The starting design is a 63-residue helical minibinder directed at a DUF306 domain-containing protein from Alphaproteobacteria. All structures and binding effects described here are computed, not measured.

Target sequence: MRAALLLLALGTAAQAGPYPYDGLYRPDADWAEGWDCQSVGIDGGALAVRGGQFFGVENTCTLSNPTQIRDMDATLYDATCTGEGMTSTERLMLMRLPDGLAVIRDGSVAQLRRCD

Starting binder: QNDEKYTFEEALELIREEISKLSGPKREAAERLYRKFEKSKLSAAKILRDFISFTNFLKVFAR

Predicted structure:
């Protein structure tokens, strides 16, 4: 009984957060070979997912309202993005890849590779 | 025959034309890539494919 209660409590405490994609990334493409993997948010630097935010090139999106995709390592978010003095709200899905991350928007997709 | 539609110089011109339609940080990033192509030993086909990949990246990450 007490071992069963401890197992149930551990099960509930082990819930992963809704933002499991934290990391530094670069475009998974030959043209991005020279990226430094340090300068977050700058062309030729790094992209990042951190603390519920997605940092693109001079563009930052706050991710909210996560929808975990059943039986896939992917999560769909609302994304409120700010860049060049403009703010927009969009849908954005992140999907884990073996060595990186797929970023899917309505009508476009790009692959990232982990910096490490 | 079908594989060699463009010379390297023609490919650069096509890319420059597309860059001229961009502004702000997107154009600056595209111009940096253009300069890398100019210094490269890549084929015309390769720089065109890489540029298409790059423009797709811009749609996703630099809106």
């Amino acid at each position: 009984m007490r071992a069963a209660l401890l197992l149930l409590a551990l099960g509930t405490a082990a819930q992963a957060g809704p933002y499991p994609y934290d990391g530094l990334y670069r475009p998974d493409a030959d043209w991005a070979e020279g990226w430094d993997c340090q300068s977050v948010g700058i062309d030729g630097g790094a992209l990042a997912v951190r603390g519920g935010q997605f940092f693109g090139v001079e563009n930052t999106c706050t991710l909210s309202n996560p929808t975990q995709i059943r039986d896939m390592d992917a999560t769909l978010y609302d994304a409120t993005c700010t860049g060049e003095g403009m703010t927009s709200t969009e849908r954005l899905m992140l999907m884990r890849l073996p060595d990186g991350l797929a970023v899917i928007r309505d009508g476009s997709v790009a692959q990232l590779r982990r910096c490490d | 025959q079908n594989d060699e539609k463009y010379t390297f110089e023609e490919a650069l011109e096509l890319i420059r034309e597309e860059i001229s339609k961009l502004s702000g940080p997107k154009r600056e990033a595209a111009e940096r890539l253009y300069r890398k192509f100019e210094k490269s030993k890549l084929s015309a086909a390769k720089i065109l494919r890489d540029f298409i990949s790059f423009t797709n990246f811009l749609k996703v990450f630099a809106r």

The binder meets the target with its second and third helices. Helix 2 faces an acidic patch: Pro25 rests against target Glu58 and Glu84, Ala29 lies against target Asp43, and Arg32 forms a salt bridge with that aspartate. On helix 3, Lys46 pairs with target Asp30, while Asp50, Ser53 and Phe54 surround target Trp31. Farther along, binder Phe57, Val60 and Phe61 cover a largely hydrophobic surface that includes target Leu47, Val103 and Ala110. The binder's terminal Arg63 pairs with target Glu90.

## Trial 1: K46R and F54Y

Together, the helix 3 substitutions K46R and F54Y are predicted to weaken binding greatly. In the starting design, Lys46 forms a salt bridge with target Asp30 and binder Phe54 leans on target Trp31. Both changes look conservative, but the variant cannot be placed reliably on the target, so its contacts offer no explanation and neither substitution can be singled out. The starting design remains the baseline.

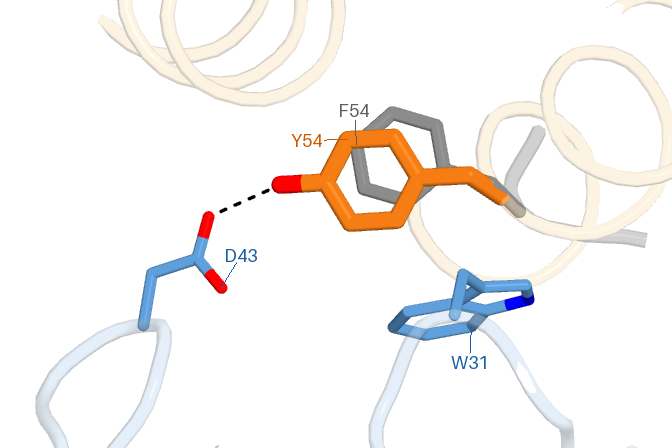
F54Y is shown with the old side chain in gray, the new one in orange, and target Trp31 and Asp43 in blue. Here and below, any dashes link polar atoms that lie close in one sampled model; the text follows the consensus of the predictions, so the two can differ.

## Trial 2: E28R and F54H

Combining E28R in helix 2 with F54H in helix 3 gives a better predicted binder. Glu28 has no consistent partner, whereas Arg28 forms salt bridges with target Glu58 and Glu84. His54 keeps a ring against target Trp31 and adds a hydrogen bond to target Asp43. Elsewhere, Val60 loses contact with target Ser108 and Val109, and Arg63 loses its salt bridge to target Glu90. Both new residues plausibly suit the acidic surface, though their contributions cannot be separated. Both enter the baseline.

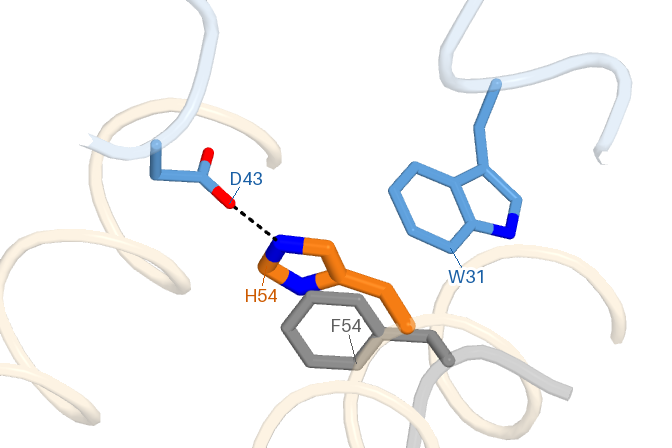
F54H is shown beside target Trp31 and Asp43.

## Trial 3: D50L and F61Y

With D50L and F61Y in helix 3, the design is a far poorer predicted binder, and neither is kept. The binder shifts on the target. Position 50 leaves target Trp31 and only grazes Glu84 and Met86. Position 61 gives up the hydrophobic patch around target Leu47 and its backbone hydrogen bond with Val57, settling against target Pro27 and Trp31. Binder Phe57 also loses target Trp35, Leu47 and Val57. The cost of burying a hydroxyl could contribute, but either substitution may drive the shift.

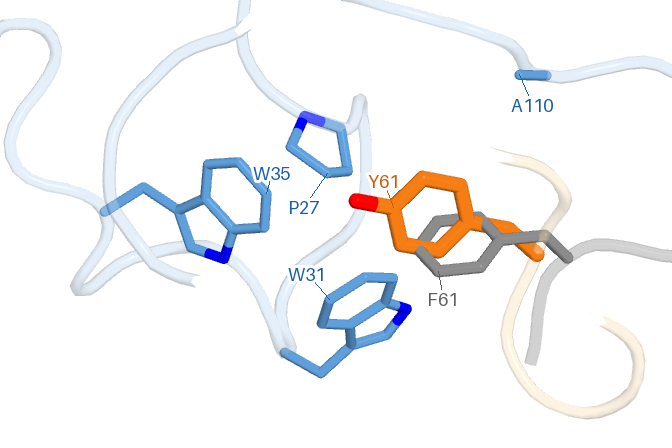
F61Y is shown with the old binder laid onto the new pose, near target Pro27, Trp31, Trp35 and Ala110.

## Trial 4: P25N

P25N, in helix 2, is predicted to be tolerated, with no clear gain. Like proline, Asn25 touches target Glu58 and Glu84. It adds hydrogen bonds to the backbone of target Val57 and Glu58, and its own backbone bonds to Glu84. These polar contacts may merely repay the cost of displacing water. The baseline keeps Pro25.

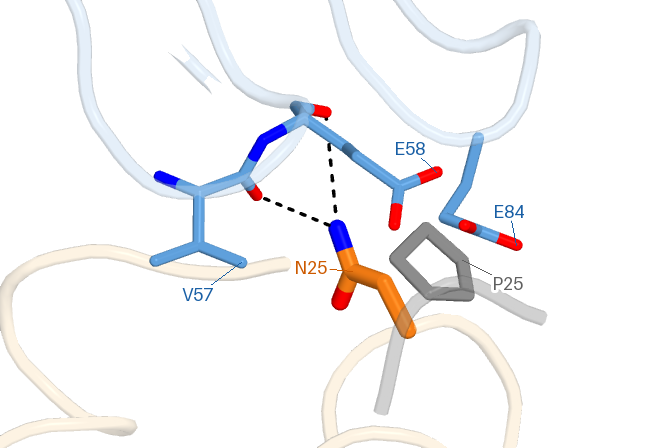
P25N appears with target Val57, Glu58 and Glu84.

## Trial 5: A29K

The helix 2 substitution A29K is predicted to be severely damaging and is set aside. Ala29 sits directly against target Asp43, so a positive charge might seem attractive, yet no dependable bound arrangement emerges for the lysine variant. Lack of room for a long side chain is a reasonable inference, although there are no new contacts to confirm it.

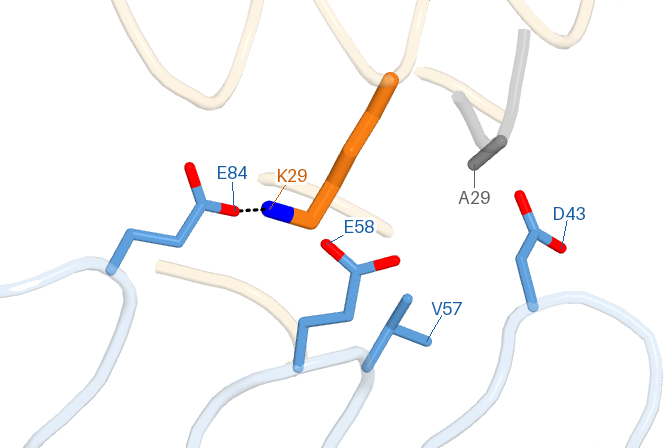
A29K is drawn near target Asp43, Val57, Glu58 and Glu84.

## Trial 6: R63Y

At the binder's C-terminus, R63Y leaves predicted binding about the same. In this baseline Arg63 only brushes the target, while Tyr63 lies against target Asn59, Gly83, Glu84 and Met86. Binder Asn56 and Val60 also recover contacts around target Val109. The added contact brings no clear benefit, perhaps because ordering a chain end has its own cost. Arg63 stays.

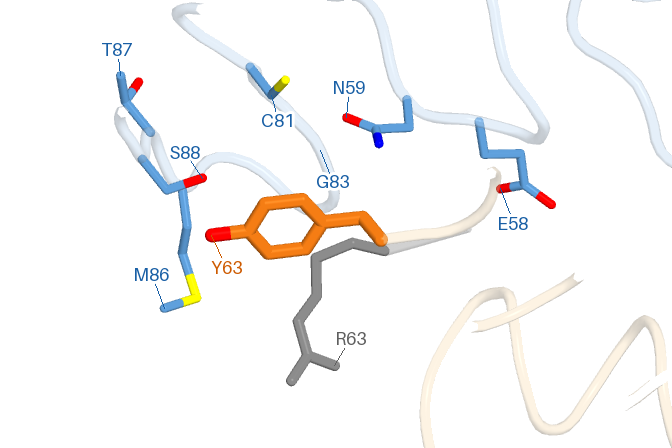
R63Y is shown among target residues including Asn59, Gly83 and Met86.

## Trial 7: F61W

F61W, near the end of helix 3, is predicted to be neutral. Phe61 contacts target Leu47, Phe54, Val103, Ala110 and Leu112. The larger indole keeps target Leu47 and Phe54, exchanges the others for Pro27 and Val57, and preserves the backbone hydrogen bond with Val57. Binder Phe57 moves from target Trp35, Leu47 and Val57 to Ala110 and Gln111. One hydrophobic arrangement seems to replace another of similar worth, and the baseline is unchanged.

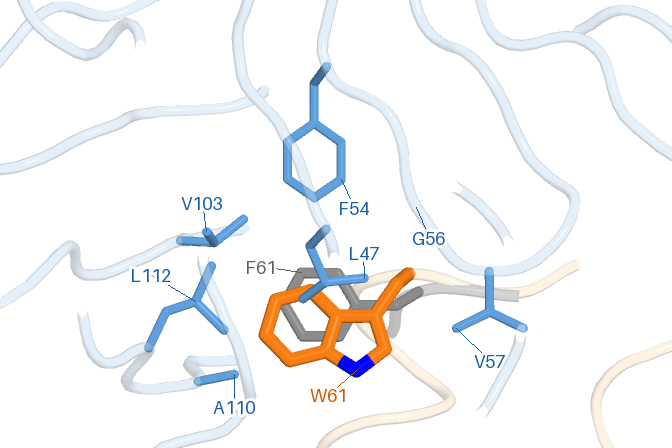
F61W is shown with target residues including Leu47, Phe54, Val57 and Ala110.

## Trial 8: F61R

At the same position, F61R makes a much poorer predicted binder and is not adopted. Arg61 touches only target Val57, losing both the phenylalanine's hydrophobic contacts and the backbone hydrogen bond. Neighboring binder Ala62 also comes away from target Val57. A charged guanidinium group is costly to remove from water, and this nonpolar patch probably offers it little in return.

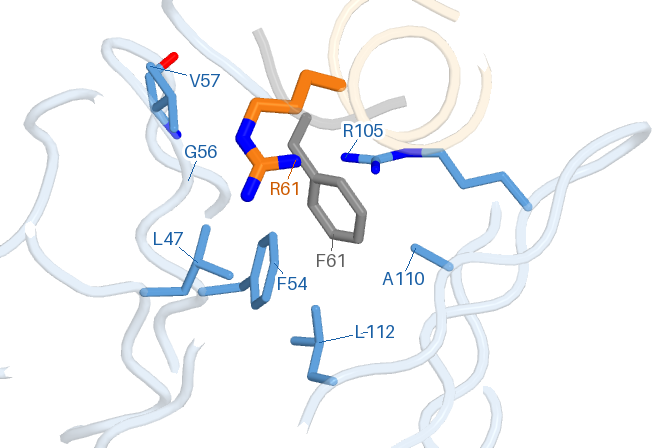
F61R appears among target residues including Leu47, Phe54, Val57 and Arg105.

## Trial 9: P25R

Predicted binding changes little with P25R in helix 2. Arg25 retains proline's contacts with target Glu58 and Glu84, reaches Gly83, and makes a salt bridge and a backbone hydrogen bond to Glu84. Since binder Arg28 already pairs with these glutamates, another positive charge may have little to add. The substitution is not carried forward.

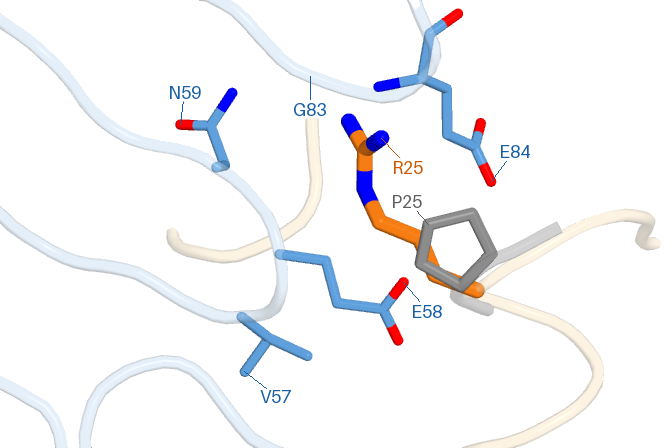
P25R is drawn with target Val57, Glu58, Asn59, Gly83 and Glu84.

## Trial 10: S53Y

S53Y, in the middle of helix 3, is predicted to weaken binding. Ser53 both touches target Trp31 and hydrogen-bonds to it, whereas tyrosine makes only glancing contact. A new hydrogen bond from binder Lys36 to the backbone of target Glu33 does not make up the difference. Serine probably holds its hydroxyl at a distance the much longer tyrosine cannot match, and it remains in the baseline.

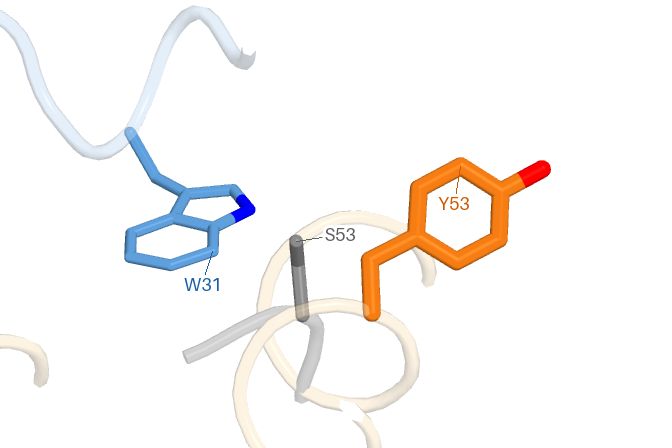
S53Y is shown next to target Trp31.

## Trial 11: P25A

In helix 2, P25A is predicted to be advantageous and joins the baseline. Ala25 stays against target Glu58, and proline's packing against Glu84 gives way to a backbone hydrogen bond. Replacing proline frees a backbone NH, which may help. However, Asn25 and Arg25 also bond to target Glu84 through their backbones without a net gain, so alanine's small size or its preference for helices may matter too.

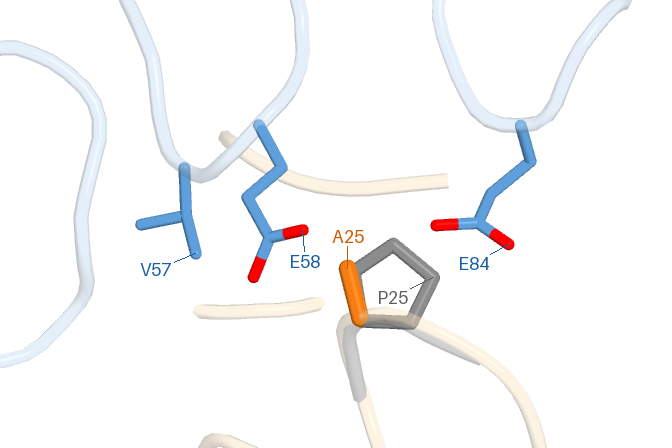
P25A is shown beside target Val57, Glu58 and Glu84.

## Trial 12: A29H

One turn along helix 2, A29H is predicted to weaken binding sharply. His29 keeps alanine's contact with target Asp43, reaches Val57, and hydrogen-bonds to Asp43 and Glu58, while binder Ala25 loses its contact with target Glu58. These contacts alone do not explain so large a penalty. Taken with A29K, the result suggests that bulk here disturbs the seating of the helix, even when the side chain finds polar partners. Ala29 is retained.

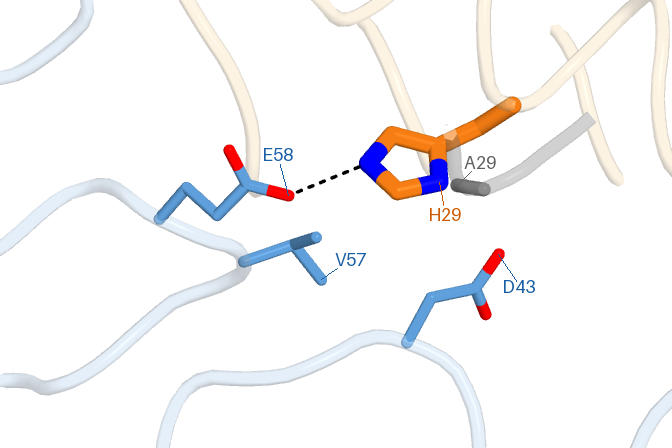
A29H appears with target Asp43, Val57 and Glu58.

## Trial 13: F61V

F61V in helix 3 is predicted to strengthen binding and is carried forward. Val61 gives up the ring's contacts with target Leu47, Val103, Ala110 and Leu112, but sits against target Phe54 and Val57 and keeps the backbone hydrogen bond with Val57. Binder Phe57 now reaches target Leu112. The smaller side chain may let its neighbors fit more closely while keeping the patch nonpolar.

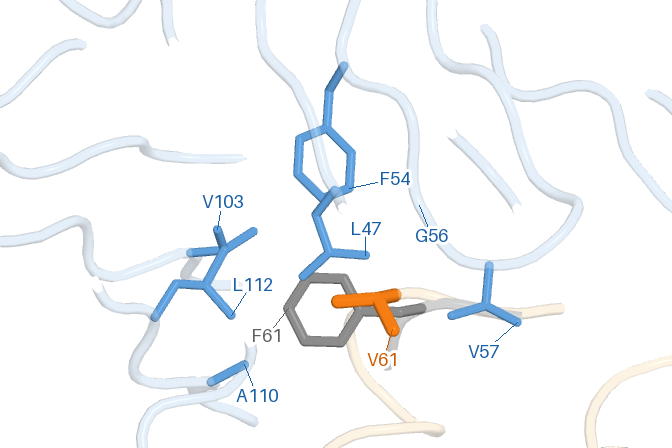
F61V is drawn among target residues including Phe54, Val57 and Leu112.

## Trial 14: R32M

The helix 2 substitution R32M is predicted to be tolerated. Arg32 lies against target Asp43 and forms a salt bridge with it, while the uncharged methionine scarcely reaches it. That salt bridge therefore seems to contribute little overall, possibly because water competes for both charges. With no gain, the baseline keeps Arg32.

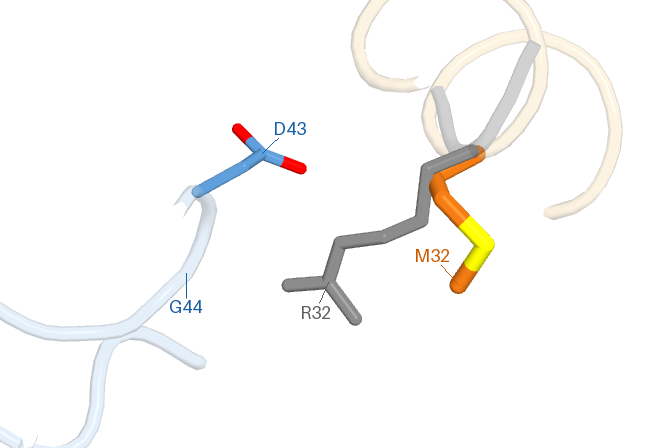
R32M is shown near target Asp43 and Gly44.

## Trial 15: R63V

R63V at the C-terminus gives a predicted binder on a par with the baseline. Here Arg63 contacts target Asn59, Gly83 and Met86, hydrogen-bonds to Ser88 and the Gly83 backbone, and pairs with Glu90. Valine keeps only the packing against target Asn59 and Gly83, while binder Val61 gains a backbone hydrogen bond to Asn59. That bond may compensate, or the arginine's network may be worth less than it appears. The substitution is not kept.

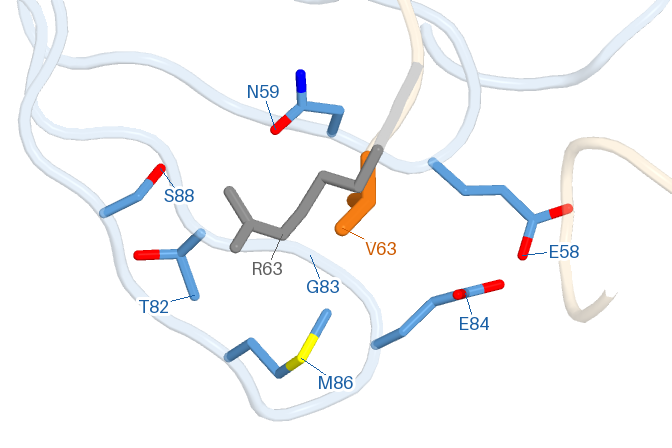
R63V appears with target residues including Asn59, Gly83, Met86 and Ser88.

## Trial 16: R63Y

R63Y, now on a baseline carrying Ala25 and Val61, is again predicted to be neutral. Tyrosine trades the arginine's hydrogen bonds and salt bridge for broad contact with target Asn59, Cys81 through Glu84, and Met86 through Ser88. The backbone of binder Val61 again bonds to target Asn59. Covering more surface with the terminal residue appears to bring no net benefit, so Arg63 remains.

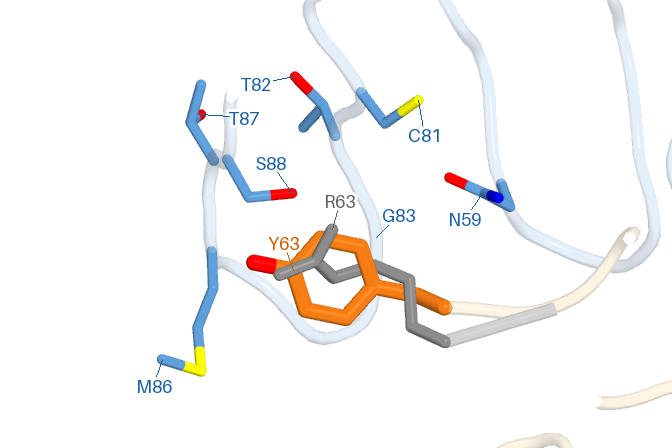
R63Y is drawn with target residues including Asn59, Cys81, Gly83, Met86 and Ser88.

## Trial 17: A29G

A29G in helix 2 has little effect on predicted binding. Without the methyl group, position 29 hardly meets target Asp43, although binder His54 regains a hydrogen bond to that aspartate. Binder Ser53 gains packing against target Trp31, but binder Asp50 comes near the like charge of target Asp30. The tolerance of glycine fits the idea that smallness matters more here than alanine's own contact. The baseline keeps Ala29.

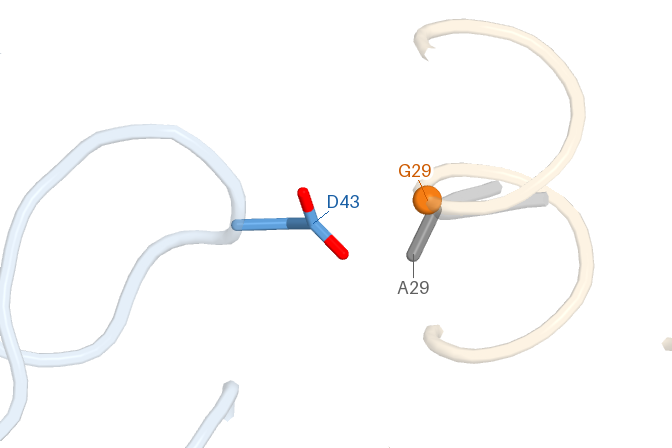
A29G is shown opposite target Asp43.

## Trial 18: K59R and R63E

K59R in helix 3 and R63E at the terminus are together predicted to be tolerated, without improving on the baseline. Lys59 only skims target Arg105 and Ser108, whereas Arg59 rests against Ser108. Glu63 loses the arginine's side-chain network and instead hydrogen-bonds through its backbone to target Asn59 and Arg105. The result fits a permissive terminus, though the two effects could offset each other. Neither is adopted.

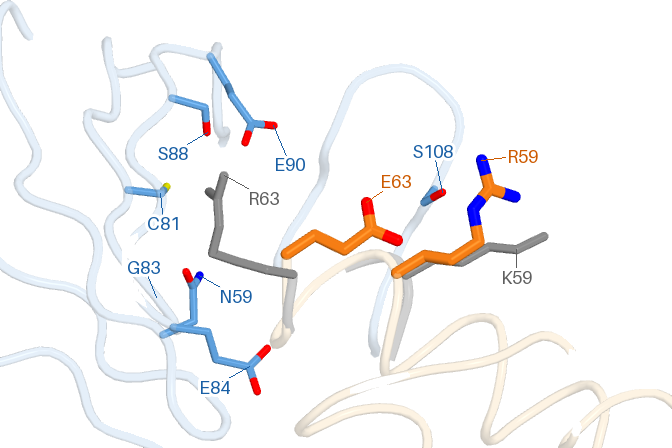
R63E and K59R are shown with target residues including Asn59, Glu84, Glu90 and Ser108.

## The resulting design

The best design overall comes from trial 13 and carries P25A, E28R, F54H and F61V. It is a far better predicted binder than the starting design, and its interface is modelled with confidence.

Final binder: QNDEKYTFEEALELIREEISKLSGAKRRAAERLYRKFEKSKLSAAKILRDFISHTNFLKVVAR

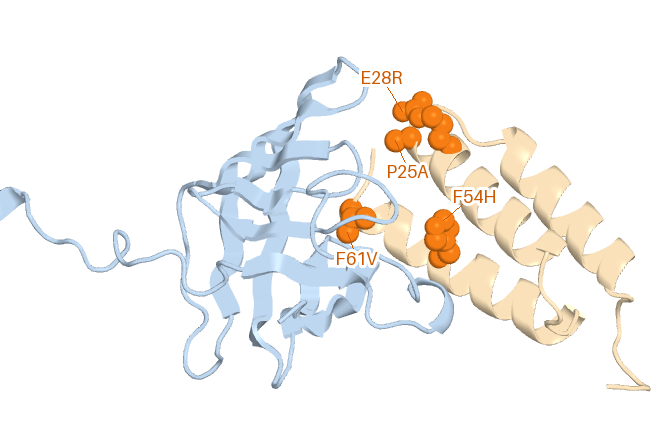
The whole final complex shows the target in pale blue and the binder in pale orange, with side chains that differ from the start as orange spheres.

Along helix 2, the predictions favor small residues close to the target and a long basic side chain reaching its acidic patch. Alanine is the best residue tried at binder position 25. Position 29 accepts alanine or glycine, while lysine and histidine are strongly disfavored. Arg28 complements target Glu58 and Glu84, though its predicted benefit is seen only together with His54. The salt bridge from binder Arg32 appears dispensable.

Around target Trp31, the favored binder has a short hydrogen-bonding serine at 53 and histidine at 54, with Asp50 alongside and Lys46 paired to target Asp30. The predictions argue against tyrosine at 53 and against K46R combined with F54Y.

The hydrophobic center of the interface rests on binder Phe57, Val60 and Val61, with a backbone hydrogen bond from position 61 to target Val57. Positions 57 and 60 are never varied, so their importance is inferred from contacts. At 61, compact valine is preferred, phenylalanine and tryptophan are workable, and arginine is best avoided, as is tyrosine combined with D50L. Position 63 accepts very different side chains without a clear gain. Overall, the predictions favor a close nonpolar fit on helix 3 and an uncrowded helix 2 over extra contacts at the binder's tip.